User: Which surface of the tetratricopeptide repeat-containing protein from Thermoflexus hugenholtzii is this nanobody to cover?

Target: MHQREGQNAYRELAQQNPEVFLPHLARSLNDLGMWLSELGRREEALQATREAVEIYRRLAPQRPQTFLPDLAMSLGAYGSVLLDLGRAREAREAFAEGLRILLPFLRAEPAAFREPASVMLQGYQRACEALGETPDAPLIGEISRNLVTPAIEPDVLPGSAP

Starting nanobody: EVQLVESGGGLVQPGGSLRLSCAASGFTFSKYNMSWVRQAPGKGLEWVSYIHKYGFFTNYADSVKGRFTISRDNSKNTLYLQMNSLRAEDTASYYCARVTGGGRVPDVWGQGTLVTVSS

Predicted starting complex, target first:
Amino acid sequence: MHQREGQNAYRELAQQNPEVFLPHLARSLNDLGMWLSELGRREEALQATREAVEIYRRLAPQRPQTFLPDLAMSLGAYGSVLLDLGRAREAREAFAEGLRILLPFLRAEPAAFREPASVMLQGYQRACEALGETPDAPLIGEISRNLVTPAIEPDVLPGSAP
Amino acid sequence: EVQLVESGGGLVQPGGSLRLSCAASGFTFSKYNMSWVRQAPGKGLEWVSYIHKYGFFTNYADSVKGRFTISRDNSKNTLYLQMNSLRAEDTASYYCARVTGGGRVPDVWGQGTLVTVSS
């Protein structure tokens, strides 16, 4: 399976029928970007993740419940690549935006979003530290509150039998 | 030494829910993308879902989209599959799979956990 070939096919289709195929293009670009990042091809990963963010920004106002989580998570991927490239201000901005968008979804479905939120929060804090800037304390507090599980041992679940 | 152990399977009525877990050991879980794959009795393997190592992307087979949710907790080395609105055709052994690099080819598989959807 070749992510670049799938992305090119969806790009052509999206030109002709954007409402149907832009979501497929954006997903393909995110997949390509993360694959390129794992290979160490950071500038190419940046281009792919940036374009995915741009597409999800266009889609989210149309169907927010569907595409806002995708936008938030694409901002996390984009921010991670930016941080790897040493572009800390842009990374901070991407992570902060992604976290703000993700927060209501994290509250509603913590198991689904806890891991990406944790990675984005750590990236946000690292970007702030690199810039010598104070993090947004309310944002950190709200995200952190939703990352903490009850003080219960891992093999004992609240209110349920194992 | 590298192990993936699935749990949470069982018998459930149509329309019911199950949550599968996969405990990973012997490798750095947070460095790998993961998948769920299933095999219905007498059938071939069917890819079910995929999740990025940090959870930034998920993907689903059309047959489960909207009903199943993949997630992970890297602090617990655990992969999950929440299965809602279960149907008879979801009856299968479900396998947790570690995915190799950019190829998306599973290279380590669990033993599987059986899910039976029957009235």
């Amino acid at each position: 399976m070749h992510q670049r070939e799938g992305q090119n096919a969806y790009r052509e289709l999206a030109q002709q029928n954007p409402e149907v195929f832009l979501p497929h293009l954006a997903r393909s670009l995110n997949d390509l970007g993360m694959w390129l990042s794992e290979l160490g091809r950071r500038e190419e990963a940046l281009q792919a993740t940036r374009e995915a963010v741009e597409i999800y920004r266009r889609l989210a106002p149309q169907r927010p419940q569907t595409f806002l989580p995708d936008l938030a998570m694409s901002l996390g991927a984009y921010g991670s690549v930016l941080l790897d490239l040493g572009r800390a201000r842009e990374a901070r901005e991407a992570f902060a935006e992604g976290l703000r968008i993700l927060l209501p979804f994290l509250r509603a479905e913590p198991a689904a979003f806890r891991e990406p939120a944790s990675v984005m929060l750590q990236g946000y804090q690292r970007a702030c530290e690199a810039l010598g800037e104070t993090p947004d304390a309310p944002l950190i507090g709200e995200i952190s509150r939703n990352l903490v599980t009850p003080a219960i041992e891992p093999d004992v679940l609240p209110g349920s039998a194992p | 030494e590298v192990q993936l152990v699935e749990s949470g399977g069982g018998l459930v009525q149509p329309g019911g829910s199950l949550r599968l877990s996969c405990a990973a050991s012997g490798f750095t879980f947070s460095k790998y993308n993961m998948s769920w794959v299933r095999q219905a009795p007498g059938k071939g393997l069917e890819w079910v879902s995929y999740i990025h190592k940090y959870g930034f992307f998920t993907n689903y087979a059309d047959s489960v989209k909207g009903r199943f949710t993949i997630s992970r907790d890297n602090s617990k080395n655990t992969l999950y599959l929440q299965m809602n609105s279960l149907r008879a055709e979801d009856t299968a052994s479900y396998y947790c799979a570690r995915v190799t690099g950019g190829g998306r080819v599973p290279d380590v598989w669990g033993q599987g956990t059986l899910v039976t959807v029957s009235s």

Expert: The site is an almost entirely helical surface, where hydrophobic side chains lie among charged and polar ones. Every structure here, and every gain, loss or lack of change, is estimated by computation rather than measured. The starting nanobody has no reliably predicted position on the target.

Residues are numbered sequentially along each chain, not by an antibody scheme. All substitutions are in the binder, and each variant is compared with the template, the best design so far.

User: What does F57L/G102R do?

Expert: It changes F57 in CDR2 and G102 in CDR3, neither of which has contacts that can be assigned at the start. The pair is computed to be favorable and becomes the template. L57 rests against target R27, D31 and M34, and R102 lies against target W35. Leucine may fit the helix better than a rigid ring, while arginine offers the tryptophan a long side chain, but their contributions cannot be separated.

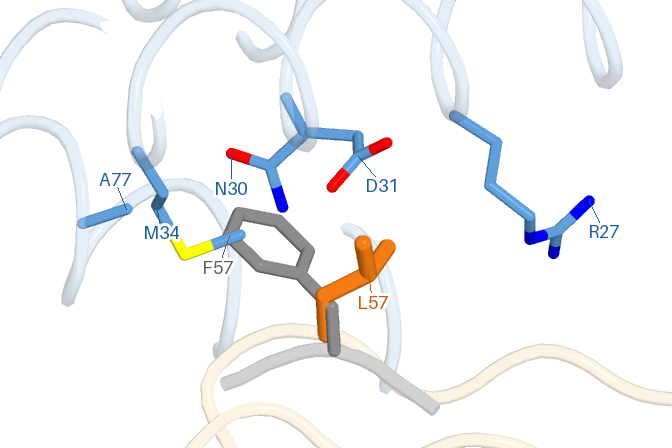
F57L near target R27, N30, D31, M34 and A77, with the old side chain gray, the new one orange and target residues blue. These views use one predicted model apiece and draw its polar contacts as dashes; only those that persist from model to model count as bonds in the text.

User: How about T58S/G101F?

Expert: T58 in CDR2 only grazes target R27, as G101 in CDR3 does target W35. The variant is expected to be a much weaker binder, and it cannot be placed with confidence. Such light contacts explain little, though a phenyl ring may be too bulky for the place glycine occupies.

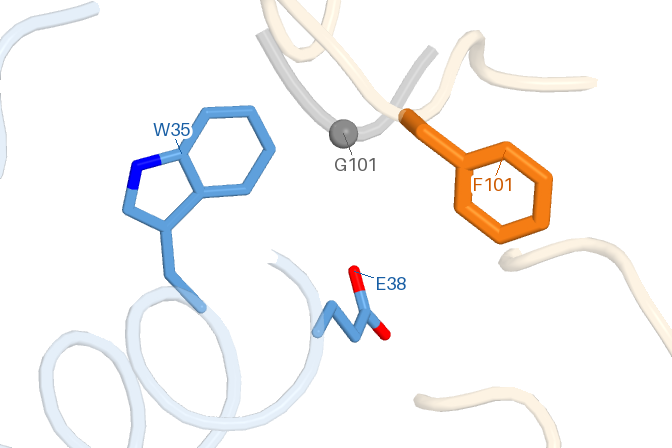
G101F beside target W35 and E38.

User: What happens with F56Y/L57D?

Expert: In CDR2, the binder's F56 nestles among target M34, G76, A77, P116, V119 and M120, with a backbone hydrogen bond to target N30. L57 touches target R27, D31 and M34. The change is computed to be strongly unfavorable, leaving no dependable pose. It plausibly pushes a hydroxyl into a nonpolar pocket and sets a negative charge beside target D31.

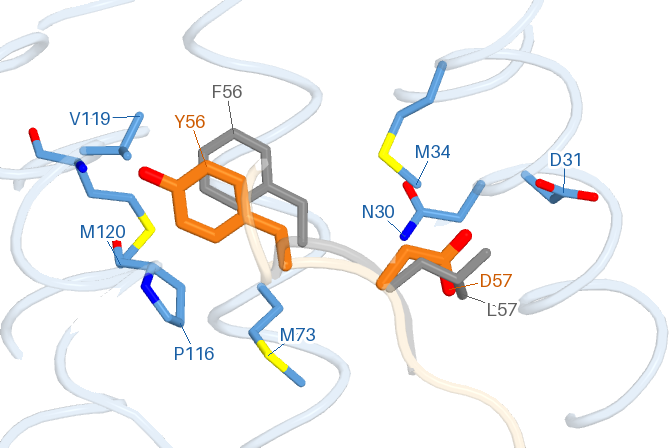
F56Y/L57D laid onto the template's pose, with target N30, D31, M34, M73, P116, V119 and M120.

User: And F56A/L57F, at the same positions?

Expert: F56 fills that hydrophobic pocket, and L57 leans on the helix bearing target M34. A far weaker binder is expected, with no clear docking position. Alanine probably leaves the pocket mostly empty, and restoring the original phenylalanine next door does not make up for it.

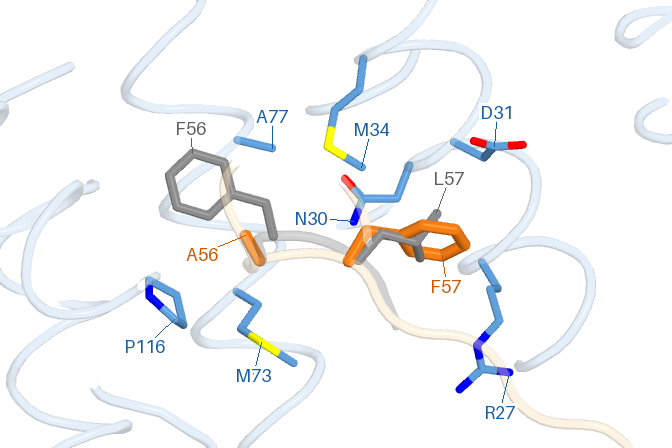
F56A/L57F overlaid on the template's pose, with target R27, N30, D31, M34, M73, A77 and P116.

User: What about N33S/G55H?

Expert: N33 in CDR1 brushes target E38, and G55 in CDR2 lightly meets target M73 and P116. Together the substitutions are computed to be very unfavorable, and no trustworthy complex emerges. Histidine may crowd the rim of the pocket, although the shorter side chain at position 33 could also matter.

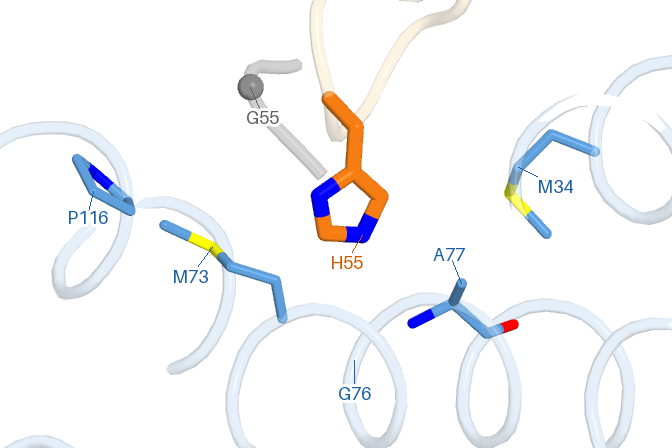
G55H among target M34, M73, G76, A77 and P116.

User: How does Y54D/G101L fare?

Expert: Y54 in CDR2 rests on target V119, while G101 skims target W35. This variant is expected to bind much more weakly and has no settled placement. Aspartate is a poor partner for valine, and leucine may be hard to accommodate in this part of CDR3.

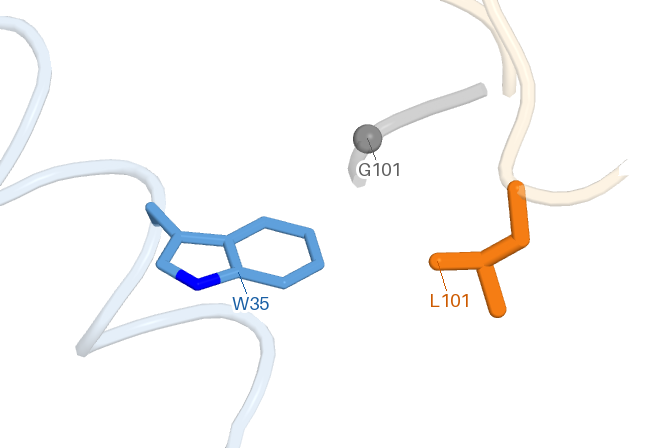
G101L laid onto the template's pose, beside target W35.

User: What comes of H52T/G101D?

Expert: H52 in CDR2 lies against target M34, and G101 is at the edge of target W35. The result is computed to be highly unfavorable, with the binding geometry unresolved. Threonine may not reach the methionine, and aspartate could be repelled by nearby target E38.

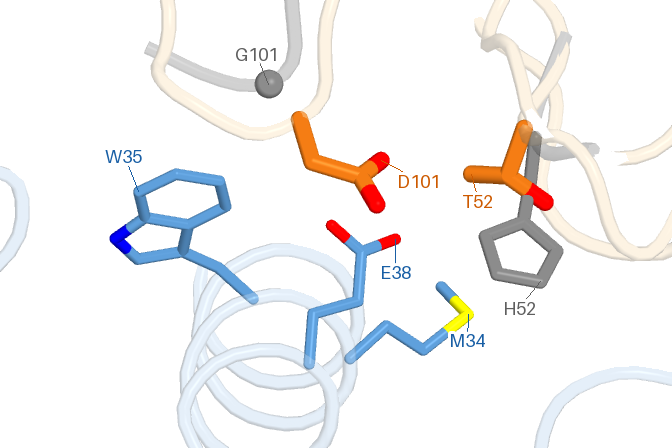
H52T/G101D superposed on the template's pose, with target M34, W35 and E38.

User: What does Y54D/R104L change?

Expert: Y54 covers target V119, and R104 in CDR3 forms a salt bridge with target D31. The variant is expected to be a far weaker binder, without a credible pose. The likely cost is twofold: a charge faces a hydrophobic side chain, and a hydrophobic side chain faces a charge.

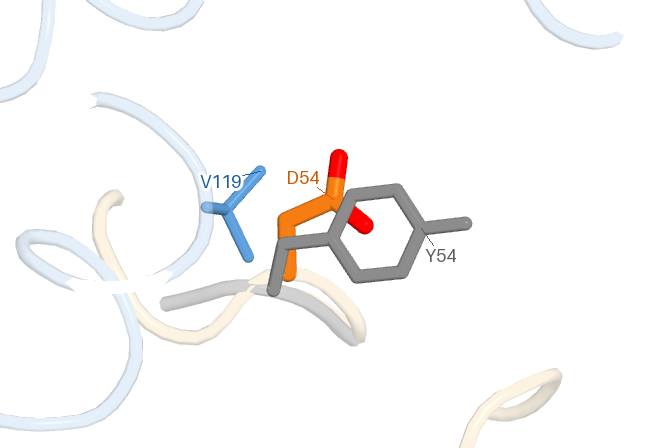
Y54D overlaid on the template's pose, next to target V119.

User: And Y54F/R104K?

Expert: The same contacts are involved, the ring on target V119 and the charge on target D31. Although both chemical classes are preserved, the pair is computed to be strongly unfavorable, and the nanobody's position becomes uncertain. The tyrosine hydroxyl may matter, or lysine may lack the reach and hydrogen-bonding geometry of arginine.

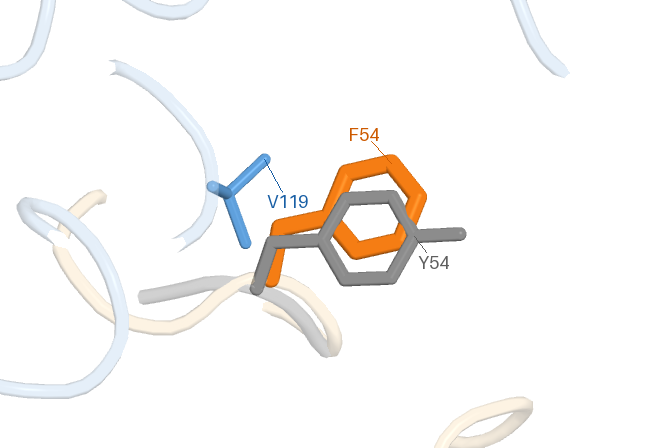
Y54F laid onto the template's pose, with target V119.

User: What is predicted for Y54V/R104S?

Expert: Again Y54 starts on target V119 and R104 pairs with target D31. A much weaker binder is expected, and no reliable arrangement is found. Valine is hydrophobic but short, and serine cannot form a salt bridge, so both may fall short of their partners.

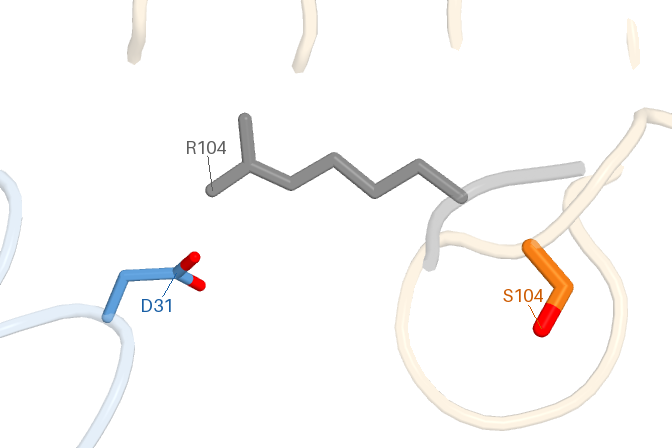
R104S superposed on the template's pose, near target D31.

User: How about Y54F/R104I?

Expert: These also replace the tyrosine at target V119 and the arginine at target D31. The combination is computed to be very unfavorable, with no convincing pose. Losing the salt bridge is a plausible cause, but because Y54 changes too, the blame cannot go to position 104 alone.

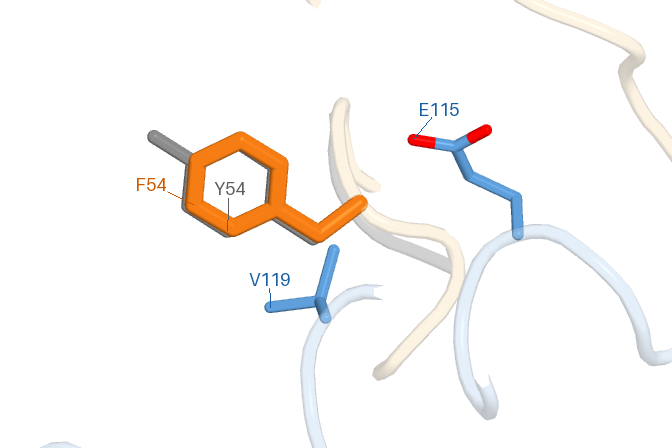
Y54F near target E115 and V119.

User: What does T58P/G101N do?

Expert: T58 has only glancing contact with target R27, and G101 with target W35. This variant is expected to be a stronger binder and becomes the template.

P58 and L57 now both make backbone hydrogen bonds to target R27, while N101 lightly touches target W35 and E38. H52 gains a hydrogen bond to target E38. F56 picks up target M73 but gives up target M34 and its bond to target N30, and L57 leaves target D31. Proline restricts the backbone and may hold CDR2 in a better-seated shape, though the neutral, polar asparagine could contribute as well.

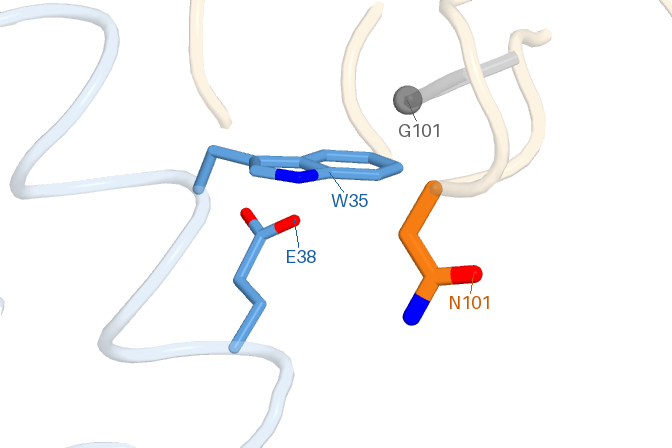
G101N beside target W35 and E38.

User: What happens with G55A/G103L?

Expert: G55 just reaches target M73 and P116, and G103 in CDR3 has no persistent target contact. The pair is computed to be favorable and is carried forward in the template.

A55 sits against target E115 and P116, suggesting that a methyl group fills a small gap where histidine may have been too large. L103 still has no steady partner, so contacts do not reveal its role. Elsewhere, K53 gains a salt bridge with target E38 and Y54 reaches target S80. N59 trades contact with target R27 for a hydrogen bond to target D31, and N33 loses a hydrogen bond to target E38.

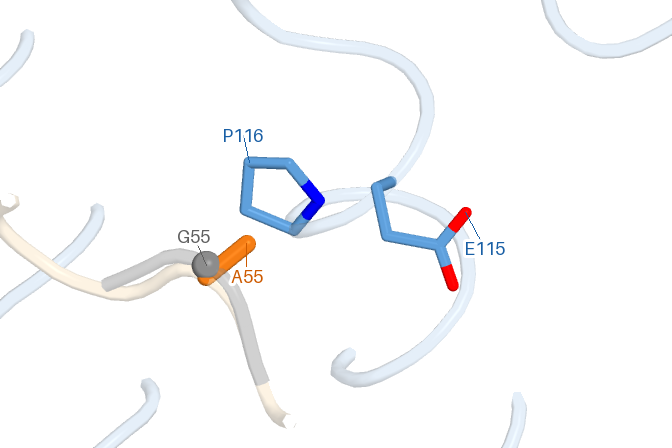
G55A with target E115 and P116.

User: How does L57A/P58L compare?

Expert: L57 is by now surrounded by the target's N30, Y56, D70, M73 and S74, and P58 has its backbone bond to target R27. The variant is expected to be a much weaker binder.

It still docks, but A57 lies on target D31 and M34, and L58 merely brushes target R27 and M73. F56 regains its bond to target N30, and N59 shifts from target D31 back to target R27. Y54 loses target S80, and R102 loses a hydrogen bond to the backbone of target E38. Removing both leucine's bulk and proline's rigidity seems to let CDR2 slip toward its earlier seating.

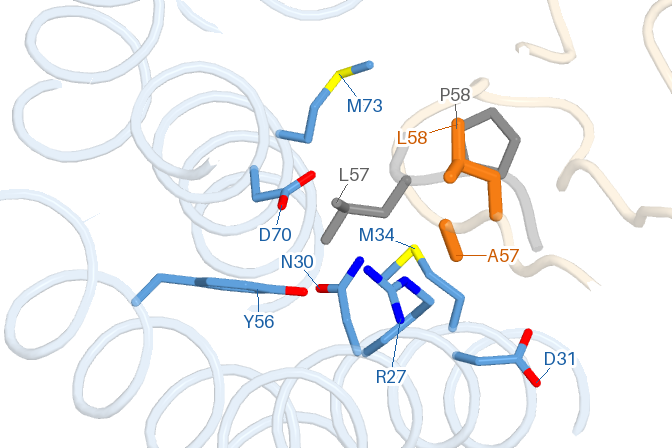
L57A/P58L among the target's R27, N30, D31, M34, Y56, D70 and M73.

User: What about L57N/R104K?

Expert: L57 occupies the niche around target M73 and S74. R104 holds target D31 by a salt bridge and a hydrogen bond to its backbone, and lies against target W35. These substitutions are computed to be highly unfavorable, and no pose can be trusted. Asparagine probably sacrifices nonpolar packing, while lysine may not reproduce the several interactions of arginine's flat guanidinium group.

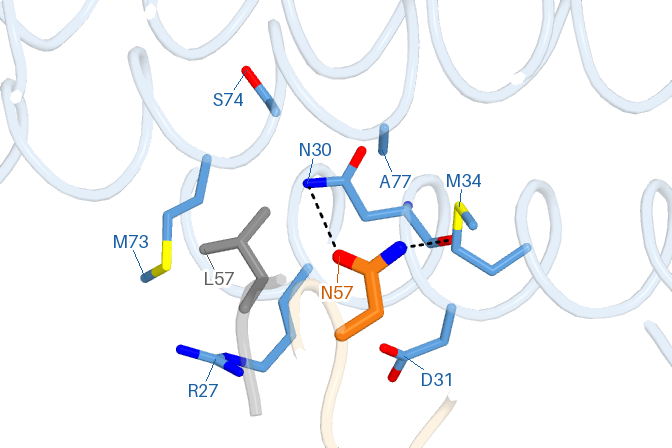
L57N with target R27, N30, D31, M34, M73, S74 and A77.

User: And L57F/R102G?

Expert: Both restore starting residues. L57 sits in its niche, while R102 touches target L39, makes a backbone hydrogen bond to target W35 and bonds to the backbone of target E38. The reversion is expected to give a far weaker binder.

A pose remains, with F57 touching the target's N30, M34, M73 and S74 but not its Y56 or D70. G102 keeps only the bond to target W35, N101 loses its packing against target E38, and R104 comes away from target W35. The ring may fit the niche less well, and glycine may loosen CDR3.

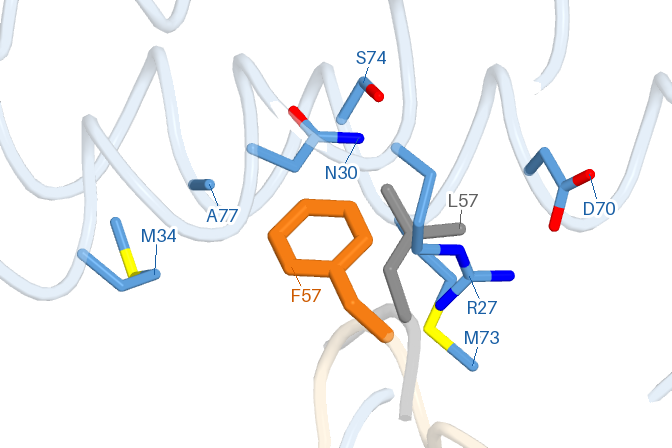
L57F among target R27, N30, M34, D70, M73, S74 and A77.

User: What comes of Y54D/R104Y?

Expert: Y54 spans target S80 and V119, and R104 engages target D31 and W35. The change is computed to be strongly unfavorable, with no well-defined complex. Tyrosine might lie against tryptophan but cannot supply the positive charge, and aspartate probably forfeits the ring's packing at position 54.

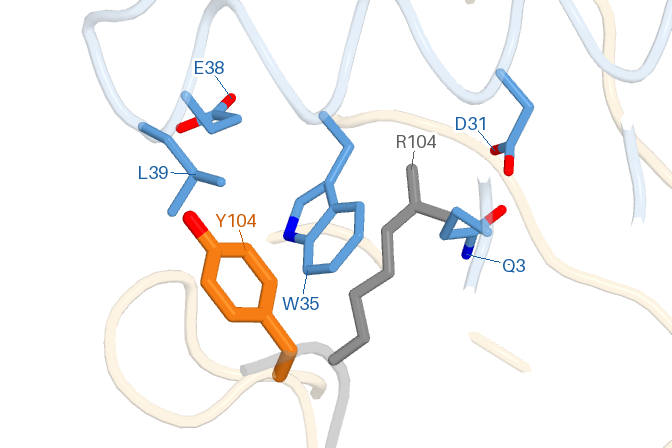
R104Y laid onto the template's pose, with target Q3, D31, W35, E38 and L39.

User: What does F56V/R102K do?

Expert: F56 is enclosed by target M73, G76, A77, P116, V119 and M120, and R102 contacts target W35, E38 and L39. A much weaker binder is expected, and its placement is uncertain. Valine is probably too small for the pocket, and lysine may keep the charge without arginine's hydrogen-bonding pattern.

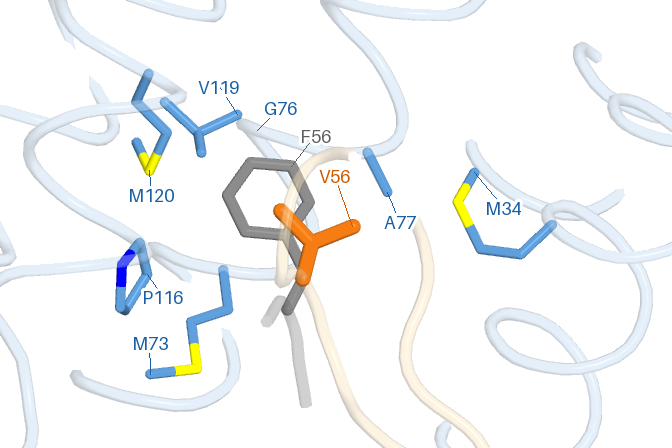
F56V among target M34, M73, G76, A77, P116, V119 and M120.

User: Which design is best overall?

Expert: It is the template carrying G55A/F57L/T58P/G101N/G102R/G103L. It is expected to be a far stronger binder than the start, and its interface is confidently predicted.

Final sequence: EVQLVESGGGLVQPGGSLRLSCAASGFTFSKYNMSWVRQAPGKGLEWVSYIHKYAFLPNYADSVKGRFTISRDNSKNTLYLQMNSLRAEDTASYYCARVTNRLRVPDVWGQGTLVTVSS

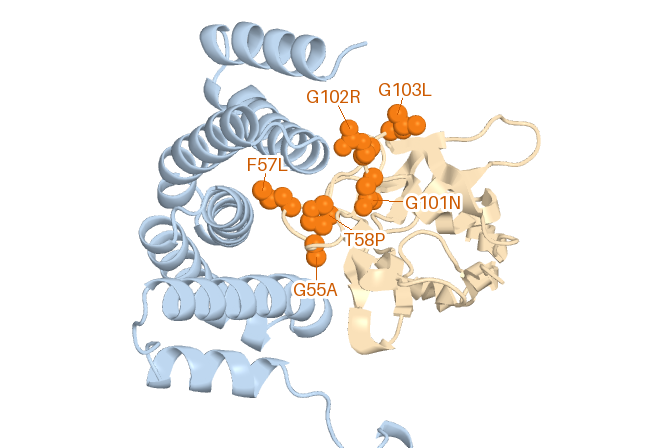
The whole final complex, with the target pale blue, the binder pale orange and side chains that differ from the start as orange spheres.

User: What does this target want from a binder?

Expert: The predictions favor a closely fitted CDR2. It has phenylalanine at 56 in the pocket lined by target M73, P116, V119 and M120, leucine at 57 in the adjoining niche, and tyrosine at 54 over target S80 and V119. A small alanine at 55 and a rigid proline at 58 complete the shape.

Around that core they favor polar partners for the target's acids: H52 and K53 for target E38, and N59 and R104 for target D31. In CDR3, N101 and R102 cover the stretch around target W35, E38 and L39. The binder's framework R72 and N74 meet target E115, although its D73 puts a like charge close by.

The predictions disfavor variants that shrink F56, put aspartate at 54, 57 or 101, place histidine at 55 or large hydrophobic groups at 101, or replace Y54, R102 or R104, even with similar residues. Because the substitutions all come in pairs, each single-position preference remains an inference.